# Side-chain choices in a nanobody against a DUF2508 protein

The target, a DUF2508 domain-containing protein from Bacillota: MTVGRRRGKNPRQEERQFLMEGVAQTRVLLNQAYAQFNLHSDPDLVESCVYEINALRSRYSYLVRQVKRLDASDEGLS

The starting binder, a 125-residue nanobody: EVQLVESGGGVVQPGGSLRLSCAASGFNFSRSIMYWYRQAAGIERELIASILVPFFIDYVDSVKGRFTISRDNSENTMYLQMNSLRAEDTGLYYCAKAKGAKIVVFGDDTDNVYWGQGTLVTVSS

This is the structural model for those sequences.
Amino acid sequence: MTVGRRRGKNPRQEERQFLMEGVAQTRVLLNQAYAQFNLHSDPDLVESCVYEINALRSRYSYLVRQVKRLDASDEGLS
Amino acid sequence: EVQLVESGGGVVQPGGSLRLSCAASGFNFSRSIMYWYRQAAGIERELIASILVPFFIDYVDSVKGRFTISRDNSENTMYLQMNSLRAEDTGLYYCAKAKGAKIVVFGDDTDNVYWGQGTLVTVSS
């Protein structure tokens, strides 16, 4: 028996879980892309890595913003 | 071994400007993302800007258009030009570098970074 459980899976809870999984995956990719940046000396490869990092950071920012919107709606600010 | 030394803080009136510097040593500065944080009294440190290369610069919304981050890799120094200062900009300003090959993004906890000692900025009439 689980203590302190949240009630059931609803569409909002499932959406939040999906977003949080995306946040975690994107952070792993970000750290990997930065590690790749540090492995290369060639100017073109270095630049390519930086664009990848920027793209992933934008995706991360979007995902975090969506989680915050869901959490703000739960607080009743609408 | 990692050393970060902030300077350039002071007292200014609202609408004024300051330029902060961060002298860095003990790591490969040119390959590191560098960060500025600030901390008002009684509040957790807030990430306000980050820089790696000219096309990898980011700002928290509250400082966009007023603050400009830059770096000089030949001098191992990062800068923060602060214009149109407001009372809410008052606080300790820190430069930072993440430990290891990690990226800090807005909203992250302040774990696993190297910090300087901070430089105080006071905006008051």

The site is a mostly helical surface. Binder loop CDR1 lies against target Tyr34 and Phe37, CDR2 covers target Phe37 and the stretch from Val50 to Arg57, and CDR3 reaches from target Arg27 to Ala35 and across to Tyr60. Numbering is sequential along each chain and follows no antibody scheme.

Nothing here is measured: all structures and effects on binding are a model's predictions. Each step mutates the parent sequence, meaning the best binder so far, and is compared with it.

## 1. p.Leu52Asp + p.Asp58Asn

Applied to CDR2, p.Leu52Asp + p.Asp58Asn yields a predicted looser binder. In the parent sequence, Leu52 rests on target Phe37 and Asp58 forms a salt bridge with target Arg57. The variant cannot be placed reliably. A charge beside an aromatic ring and the loss of an ion pair are both plausible costs, but this step cannot separate them.

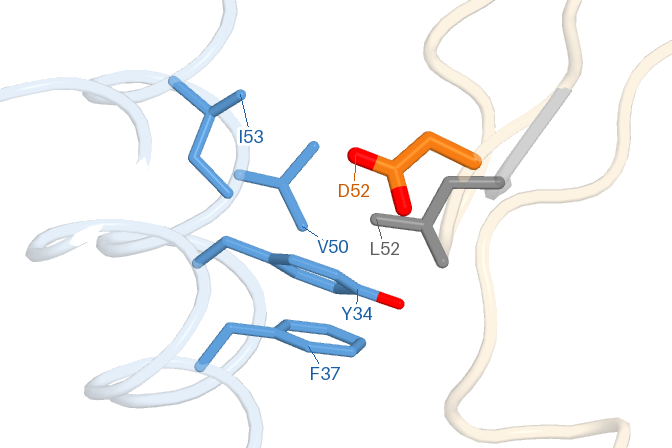
p.Leu52Asp, overlaid on the parent's pose, with the old side chain gray, the new one orange, and target Tyr34, Phe37, Val50 and Ile53 blue. Dashes in these pictures mark polar contacts in a single prediction; the discussion ignores those that don't recur across predictions.

## 2. p.Ile57Leu + p.Ile103Asp

The mutant p.Ile57Leu + p.Ile103Asp is classed by the model as affinity-reducing. Binder Ile57 in CDR2 only grazes target Arg57, whereas Ile103 in CDR3 sits against target Leu30 and Tyr34, with a backbone hydrogen bond to Asn31. No dependable pose emerges for the variant. Burying aspartate on that nonpolar patch seems the likelier penalty, though neither mutation is isolated.

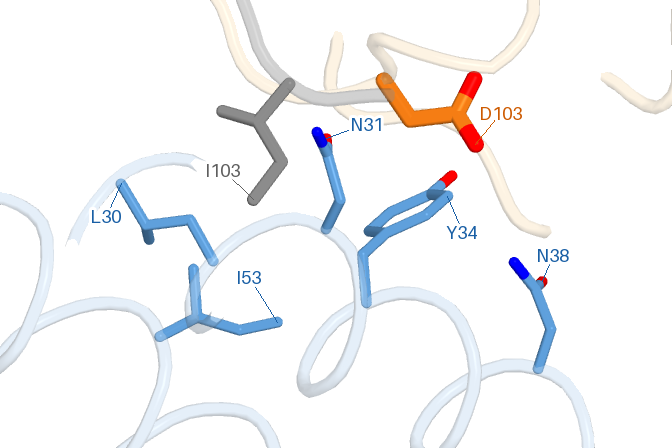
p.Ile103Asp beside target Leu30, Asn31 and Tyr34.

## 3. p.Arg31His + p.Phe56Trp

In this model, p.Arg31His + p.Phe56Trp appears to leave the nanobody worse at binding. Arg31 in CDR1 lies on target Phe37 and hydrogen-bonds to the backbone of Phe37 and His40. Phe56 in CDR2 meets target Val50, Ile53, Asn54 and Arg57. Histidine may lack the reach, or tryptophan may be too bulky, but the variant's pose is too uncertain to tell.

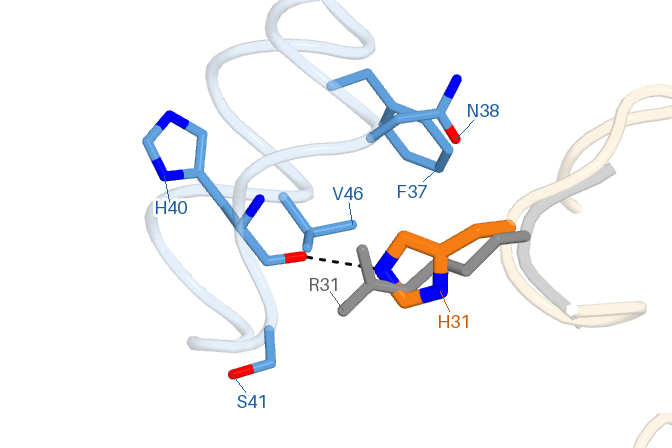
p.Arg31His beside target Phe37, Asn38 and His40.

## 4. p.Phe56Ile

Our model estimates that p.Phe56Ile greatly boosts binding. Isoleucine keeps the ring's contacts with target Asn54 and Arg57 and gives up Val50 and Ile53. Binder Leu52 now reaches target Ile53, and binder Val105 reaches target Arg27. Meanwhile, binder Arg31 and Phe55 lose backbone hydrogen bonds to target Tyr34 and Asn54 respectively, and Phe55 leaves target Tyr51.

Changes in all three loops suggest that the smaller side chain lets the whole nanobody settle differently. This variant becomes the parent sequence.

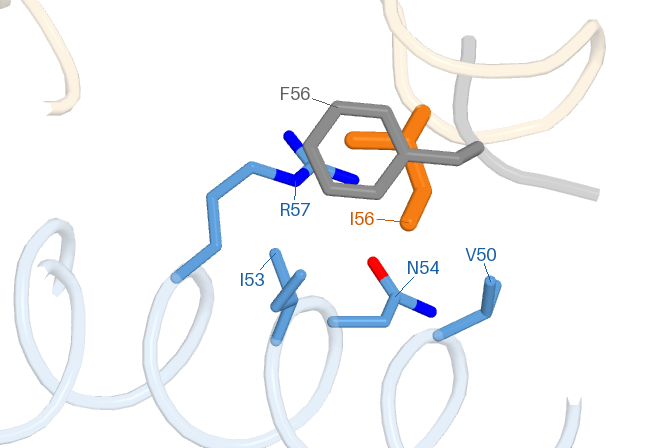
p.Phe56Ile among target Val50, Ile53, Asn54 and Arg57.

## 5. p.Asp108Glu

Where p.Asp108Glu is made, predicted affinity slips. This CDR3 residue keeps its salt bridge with target Arg27 and even adds packing against it, so the contacts do not explain the loss. The longer, more flexible glutamate may cost more to hold in place. Aspartate stays.

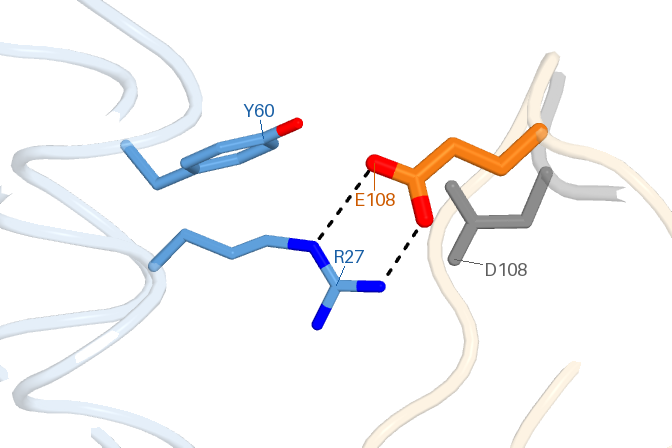
p.Asp108Glu with target Arg27 and Tyr60.

## 6. p.Arg31Thr

Applied to CDR1, p.Arg31Thr yields a binder predicted to be much looser. Arginine hydrogen-bonds to the target backbone at Phe37 and His40 and leans on Phe37 and Val46. Threonine still touches target Phe37 and bonds to Asn38, but loses the rest. Its shorter reach may be the cost here, and a new contact between binder Ile56 and target Ile53 does not make up the difference.

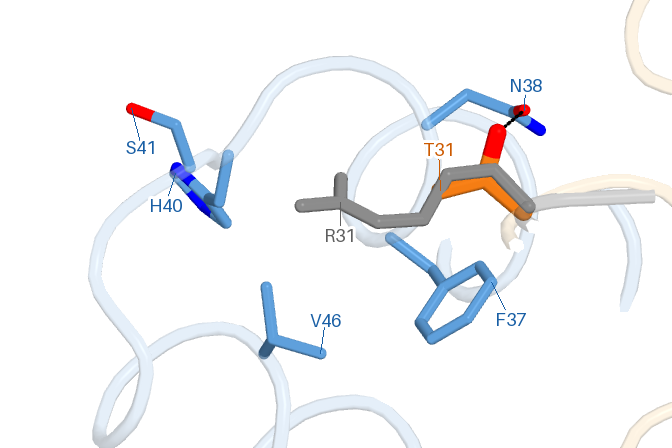
p.Arg31Thr near target Phe37, Asn38, His40 and Val46.

## 7. p.Phe55Ser + p.Ala101Ile

For p.Phe55Ser + p.Ala101Ile, the computed classification is affinity-enhancing. In CDR2, position 55 trades packing against target Val50 and Asn54 for a backbone hydrogen bond to Asn54. In CDR3, Ala101 touches only target Ala35, whereas isoleucine spans Tyr34, Ala35 and Asn38. Binder Leu52 shifts from target Ile53 to Tyr34, while binder Val53 and Ile56 pick up target Val50 and Ile53 respectively.

Fuller coverage of the helix and a resettled CDR2 could each contribute. Both mutations enter the parent sequence.

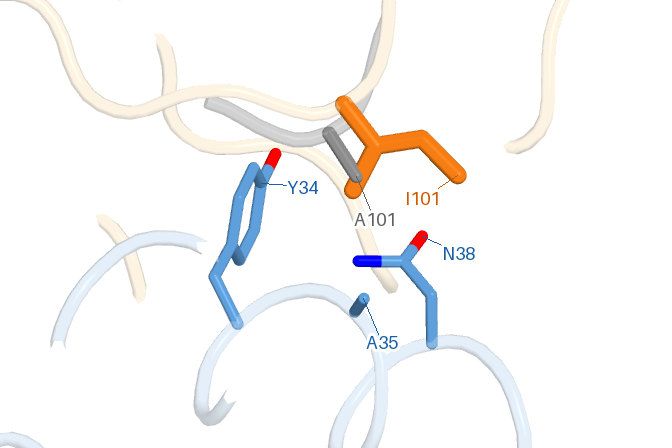
p.Ala101Ile against target Tyr34, Ala35 and Asn38.

## 8. p.Val105Phe

In this model, p.Val105Phe appears to leave the nanobody better at binding. Valine in CDR3 touches target Arg27 and Tyr60, and phenylalanine keeps both while adding Leu30. Nearby, binder Ile103 gains packing with target Asn31 and loses a backbone hydrogen bond to Arg27. The ring probably fills space that valine leaves open, and it is carried forward.

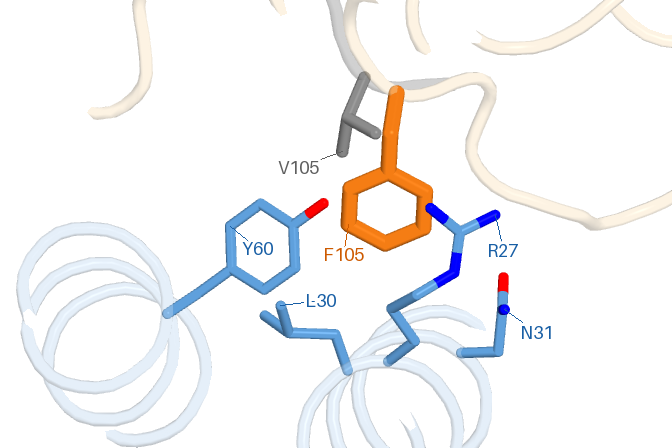
p.Val105Phe among target Arg27, Leu30, Asn31 and Tyr60.

## 9. p.Ile103Ser

Our model estimates that p.Ile103Ser sharply diminishes binding. Isoleucine covers target Leu30, Asn31 and Tyr34 and makes a backbone hydrogen bond to Asn31, while serine merely brushes Arg27 and Asn31. Binder Ile101 also loses target Asn38. A small polar side chain apparently leaves this patch unfilled and the neighbouring part of CDR3 less supported.

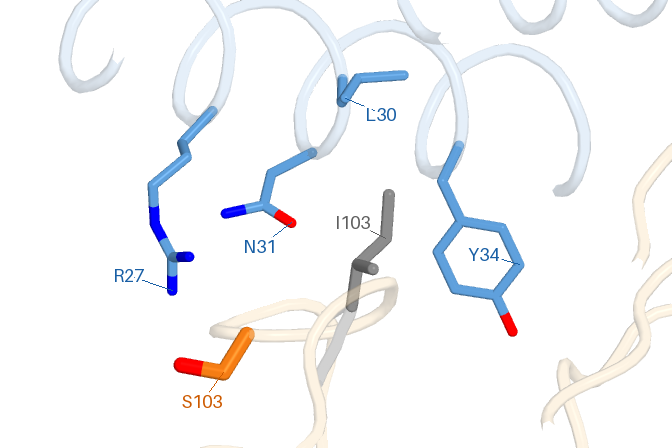
p.Ile103Ser with target Arg27, Leu30, Asn31 and Tyr34.

## 10. p.Arg31Tyr + p.Ile103Arg

Where p.Arg31Tyr + p.Ile103Arg is made, modelled affinity falls steeply, and no trustworthy pose is found. The first mutation removes the group that bonds to the target backbone at Phe37 and His40. The second puts a charge where isoleucine meets target Leu30 and Tyr34. Either could hurt, although the result fits a need for nonpolar bulk at binder position 103.

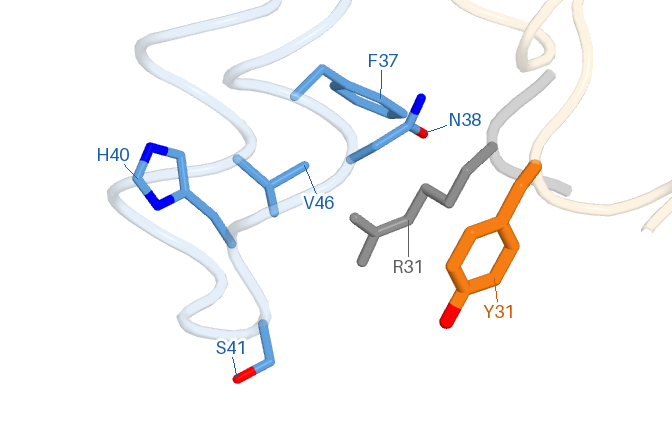
p.Arg31Tyr near target Phe37, Asn38 and His40.

## 11. p.Val113Leu

Applied to CDR3, p.Val113Leu yields a binder predicted to be equivalent to the parent sequence. Neither side chain makes lasting contact with the target, so this conservative exchange presumably has little to act on. Valine is retained.

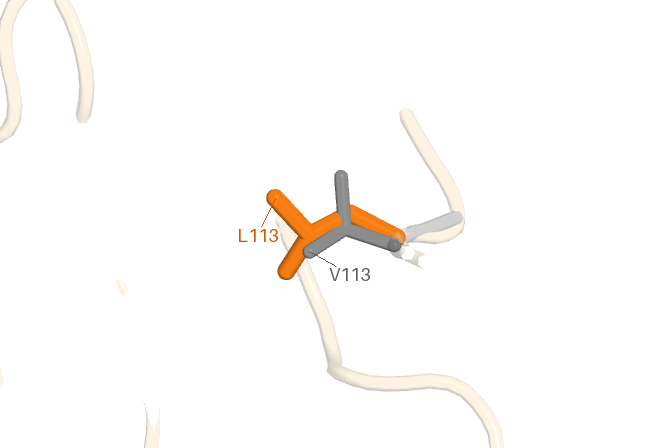
p.Val113Leu, with no target residue close enough to draw.

## 12. p.Arg31Ser

The mutant p.Arg31Ser is classed by the model as affinity-neutral. Serine gives up arginine's packing against target Phe37 and its bonds to the backbone of Phe37 and His40. It keeps the backbone hydrogen bond to target Asn38 and adds one from its side chain, which may compensate.

Yet threonine also bonds to that asparagine and fares much worse in step 6. The parent sequences differ, and the contacts alone do not settle the contrast. Arginine stays.

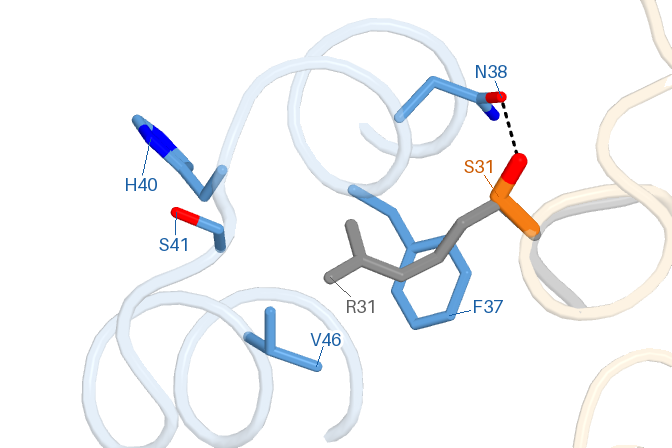
p.Arg31Ser beside target Phe37, Asn38 and His40.

## 13. p.Arg31Tyr + p.Ile101Ser

In this model, p.Arg31Tyr + p.Ile101Ser appears to leave the nanobody worse at binding. Tyrosine rests on target Asn38 and still bonds to the His40 backbone, but loses Phe37. Binder Ser101 only skims target Asn31, Tyr34 and Asn38, and binder Ile103 loses its packing with Asn31. Thinner CDR3 packing is a reasonable explanation, though tyrosine may share the cost.

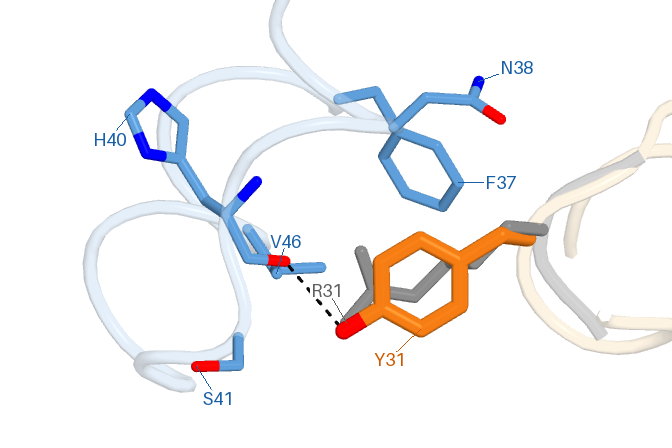
p.Arg31Tyr with target Phe37, Asn38, His40 and Ser41.

## 14. p.Arg31Trp + p.Phe105Tyr

Our model estimates that p.Arg31Trp + p.Phe105Tyr diminishes binding. Of arginine's contacts, tryptophan keeps only the backbone hydrogen bond to target Asn38. Tyrosine, like phenylalanine, meets target Arg27, Leu30 and Tyr60. Binder Ile56 and Ile103 lose packing with target Asn54 and Asn31 respectively. The direct losses point toward position 31, but a penalty for the added hydroxyl cannot be excluded.

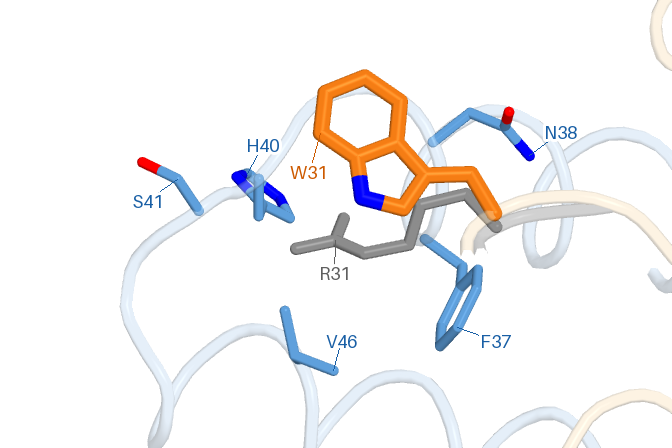
p.Arg31Trp near target Phe37, Asn38 and His40.

## 15. p.Leu52Ala

Where p.Leu52Ala is made, predicted affinity drops sharply. Leucine lies against both target Tyr34 and Phe37, whereas alanine holds no stable contact. Binder Arg31 gains a backbone hydrogen bond to target Tyr34, which evidently is not enough. Trimming leucine to a methyl group probably leaves a gap beside the two aromatic rings.

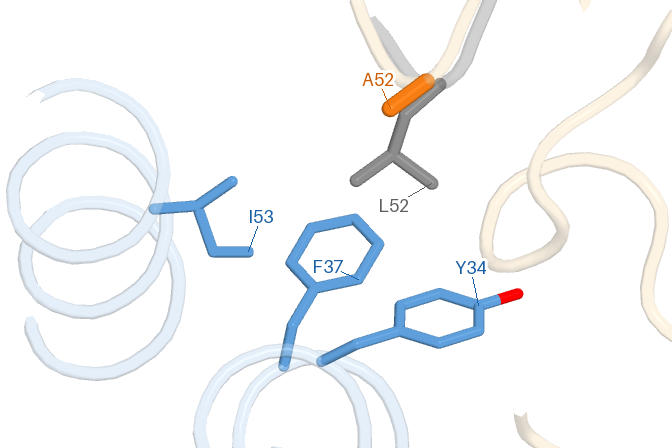
p.Leu52Ala with target Tyr34, Phe37 and Ile53.

## 16. p.Asp108Pro

Applied to CDR3, p.Asp108Pro yields a much looser binder in the model. The salt bridge to target Arg27 disappears, and proline offers no contact in its place. Proline also restricts the backbone, so altered loop shape may add to the cost of losing the charge.

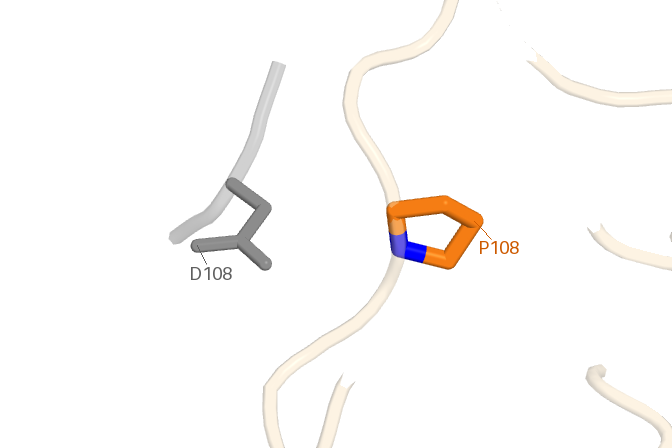
p.Asp108Pro, with the old binder overlaid on the new pose and no target residue near enough to draw.

## 17. p.Ser32Ala

For p.Ser32Ala, the computed classification is affinity-neutral. Either residue at this CDR1 position only just reaches target Tyr34, suggesting that the serine hydroxyl contributes little. The parent sequence is unchanged.

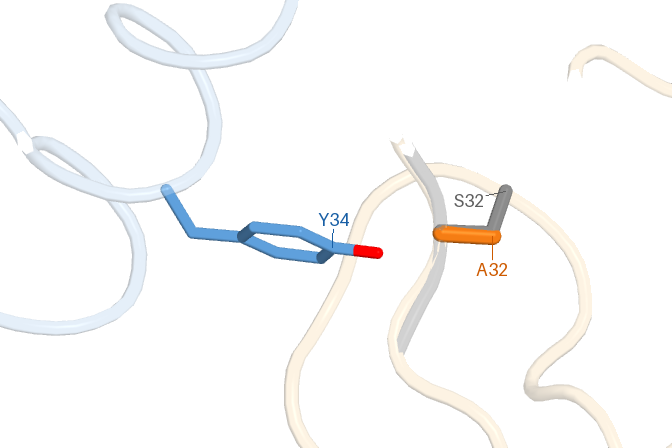
p.Ser32Ala beside target Tyr34.

## 18. p.Ile57Val

In this model, p.Ile57Val appears to leave the nanobody no better or worse at binding. This CDR2 residue bonds to target Arg57 through its backbone, which valine can do as well as isoleucine. Binder Ser55 loses its backbone hydrogen bond to target Asn54 at no evident cost. Isoleucine stays.

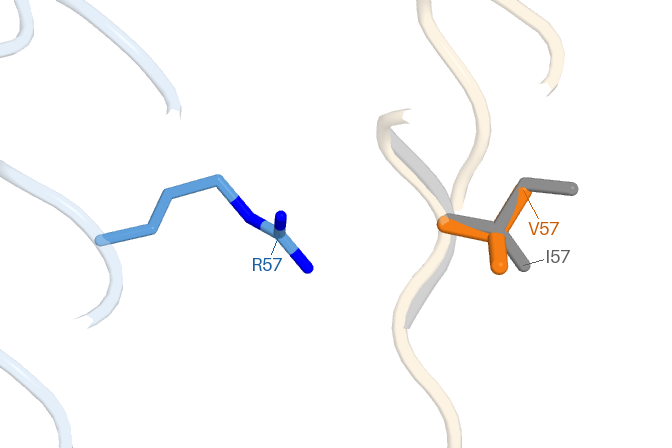
p.Ile57Val beside target Arg57.

## 19. p.Phe105Ile

Our model estimates that p.Phe105Ile diminishes binding. Isoleucine keeps target Arg27 and Tyr60 but, like valine before it, misses Leu30. Binder Val53 and Ile103 also lose packing with target Phe37 and Asn31 respectively. Nonpolar character alone seems insufficient here, and the ring's reach probably matters.

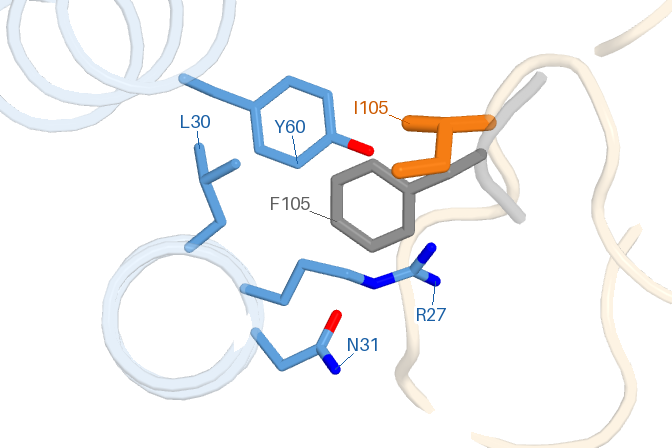
p.Phe105Ile among target Arg27, Leu30, Asn31 and Tyr60.

## What the target wants from a binder

The best design is the parent sequence from step 8. It carries p.Phe55Ser + p.Phe56Ile + p.Ala101Ile + p.Val105Phe, has a confidently modelled interface, and is predicted to bind far better than the start.

Its sequence: EVQLVESGGGVVQPGGSLRLSCAASGFNFSRSIMYWYRQAAGIERELIASILVPSIIDYVDSVKGRFTISRDNSENTMYLQMNSLRAEDTGLYYCAKAKGIKIVFFGDDTDNVYWGQGTLVTVSS

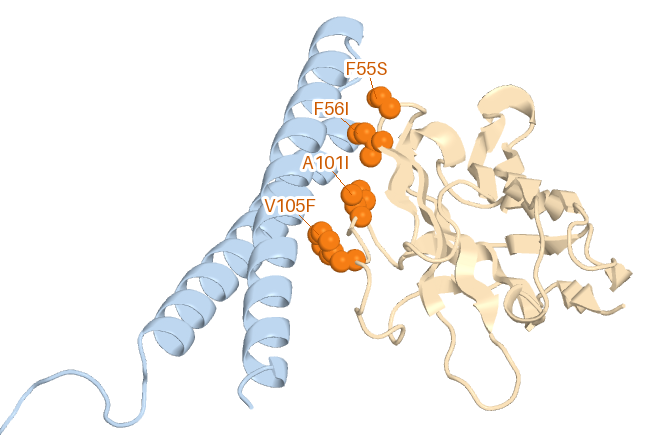
The final complex, with the target pale blue, the binder pale orange, and side chains that differ from the start as orange spheres.

The predictions favor nonpolar side chains sized to fit the target's helices. In CDR2, that means Leu52 against target Tyr34 and Phe37, and isoleucine in preference to phenylalanine at position 56. In CDR3, it means Ile103 over target Leu30 and Tyr34, and Phe105 spanning target Arg27, Leu30 and Tyr60. Binder Ser55 and Ile101 are favored as a pair.

Polar contacts flank this core. Binder Asp58 and Asp108 pair with target Arg57 and Arg27 respectively, and aspartate is preferred to glutamate at 108. At binder position 31, arginine and serine do about equally well, while threonine does poorly on an earlier parent. Aromatic residues there appear only in double mutants, all of which rank lower.

The predictions argue against shrinking binder positions 52, 103 or 105, putting polar or charged groups into the nonpolar core, and placing proline at 108. The conservative exchanges at binder positions 32, 57 and 113 make little predicted difference.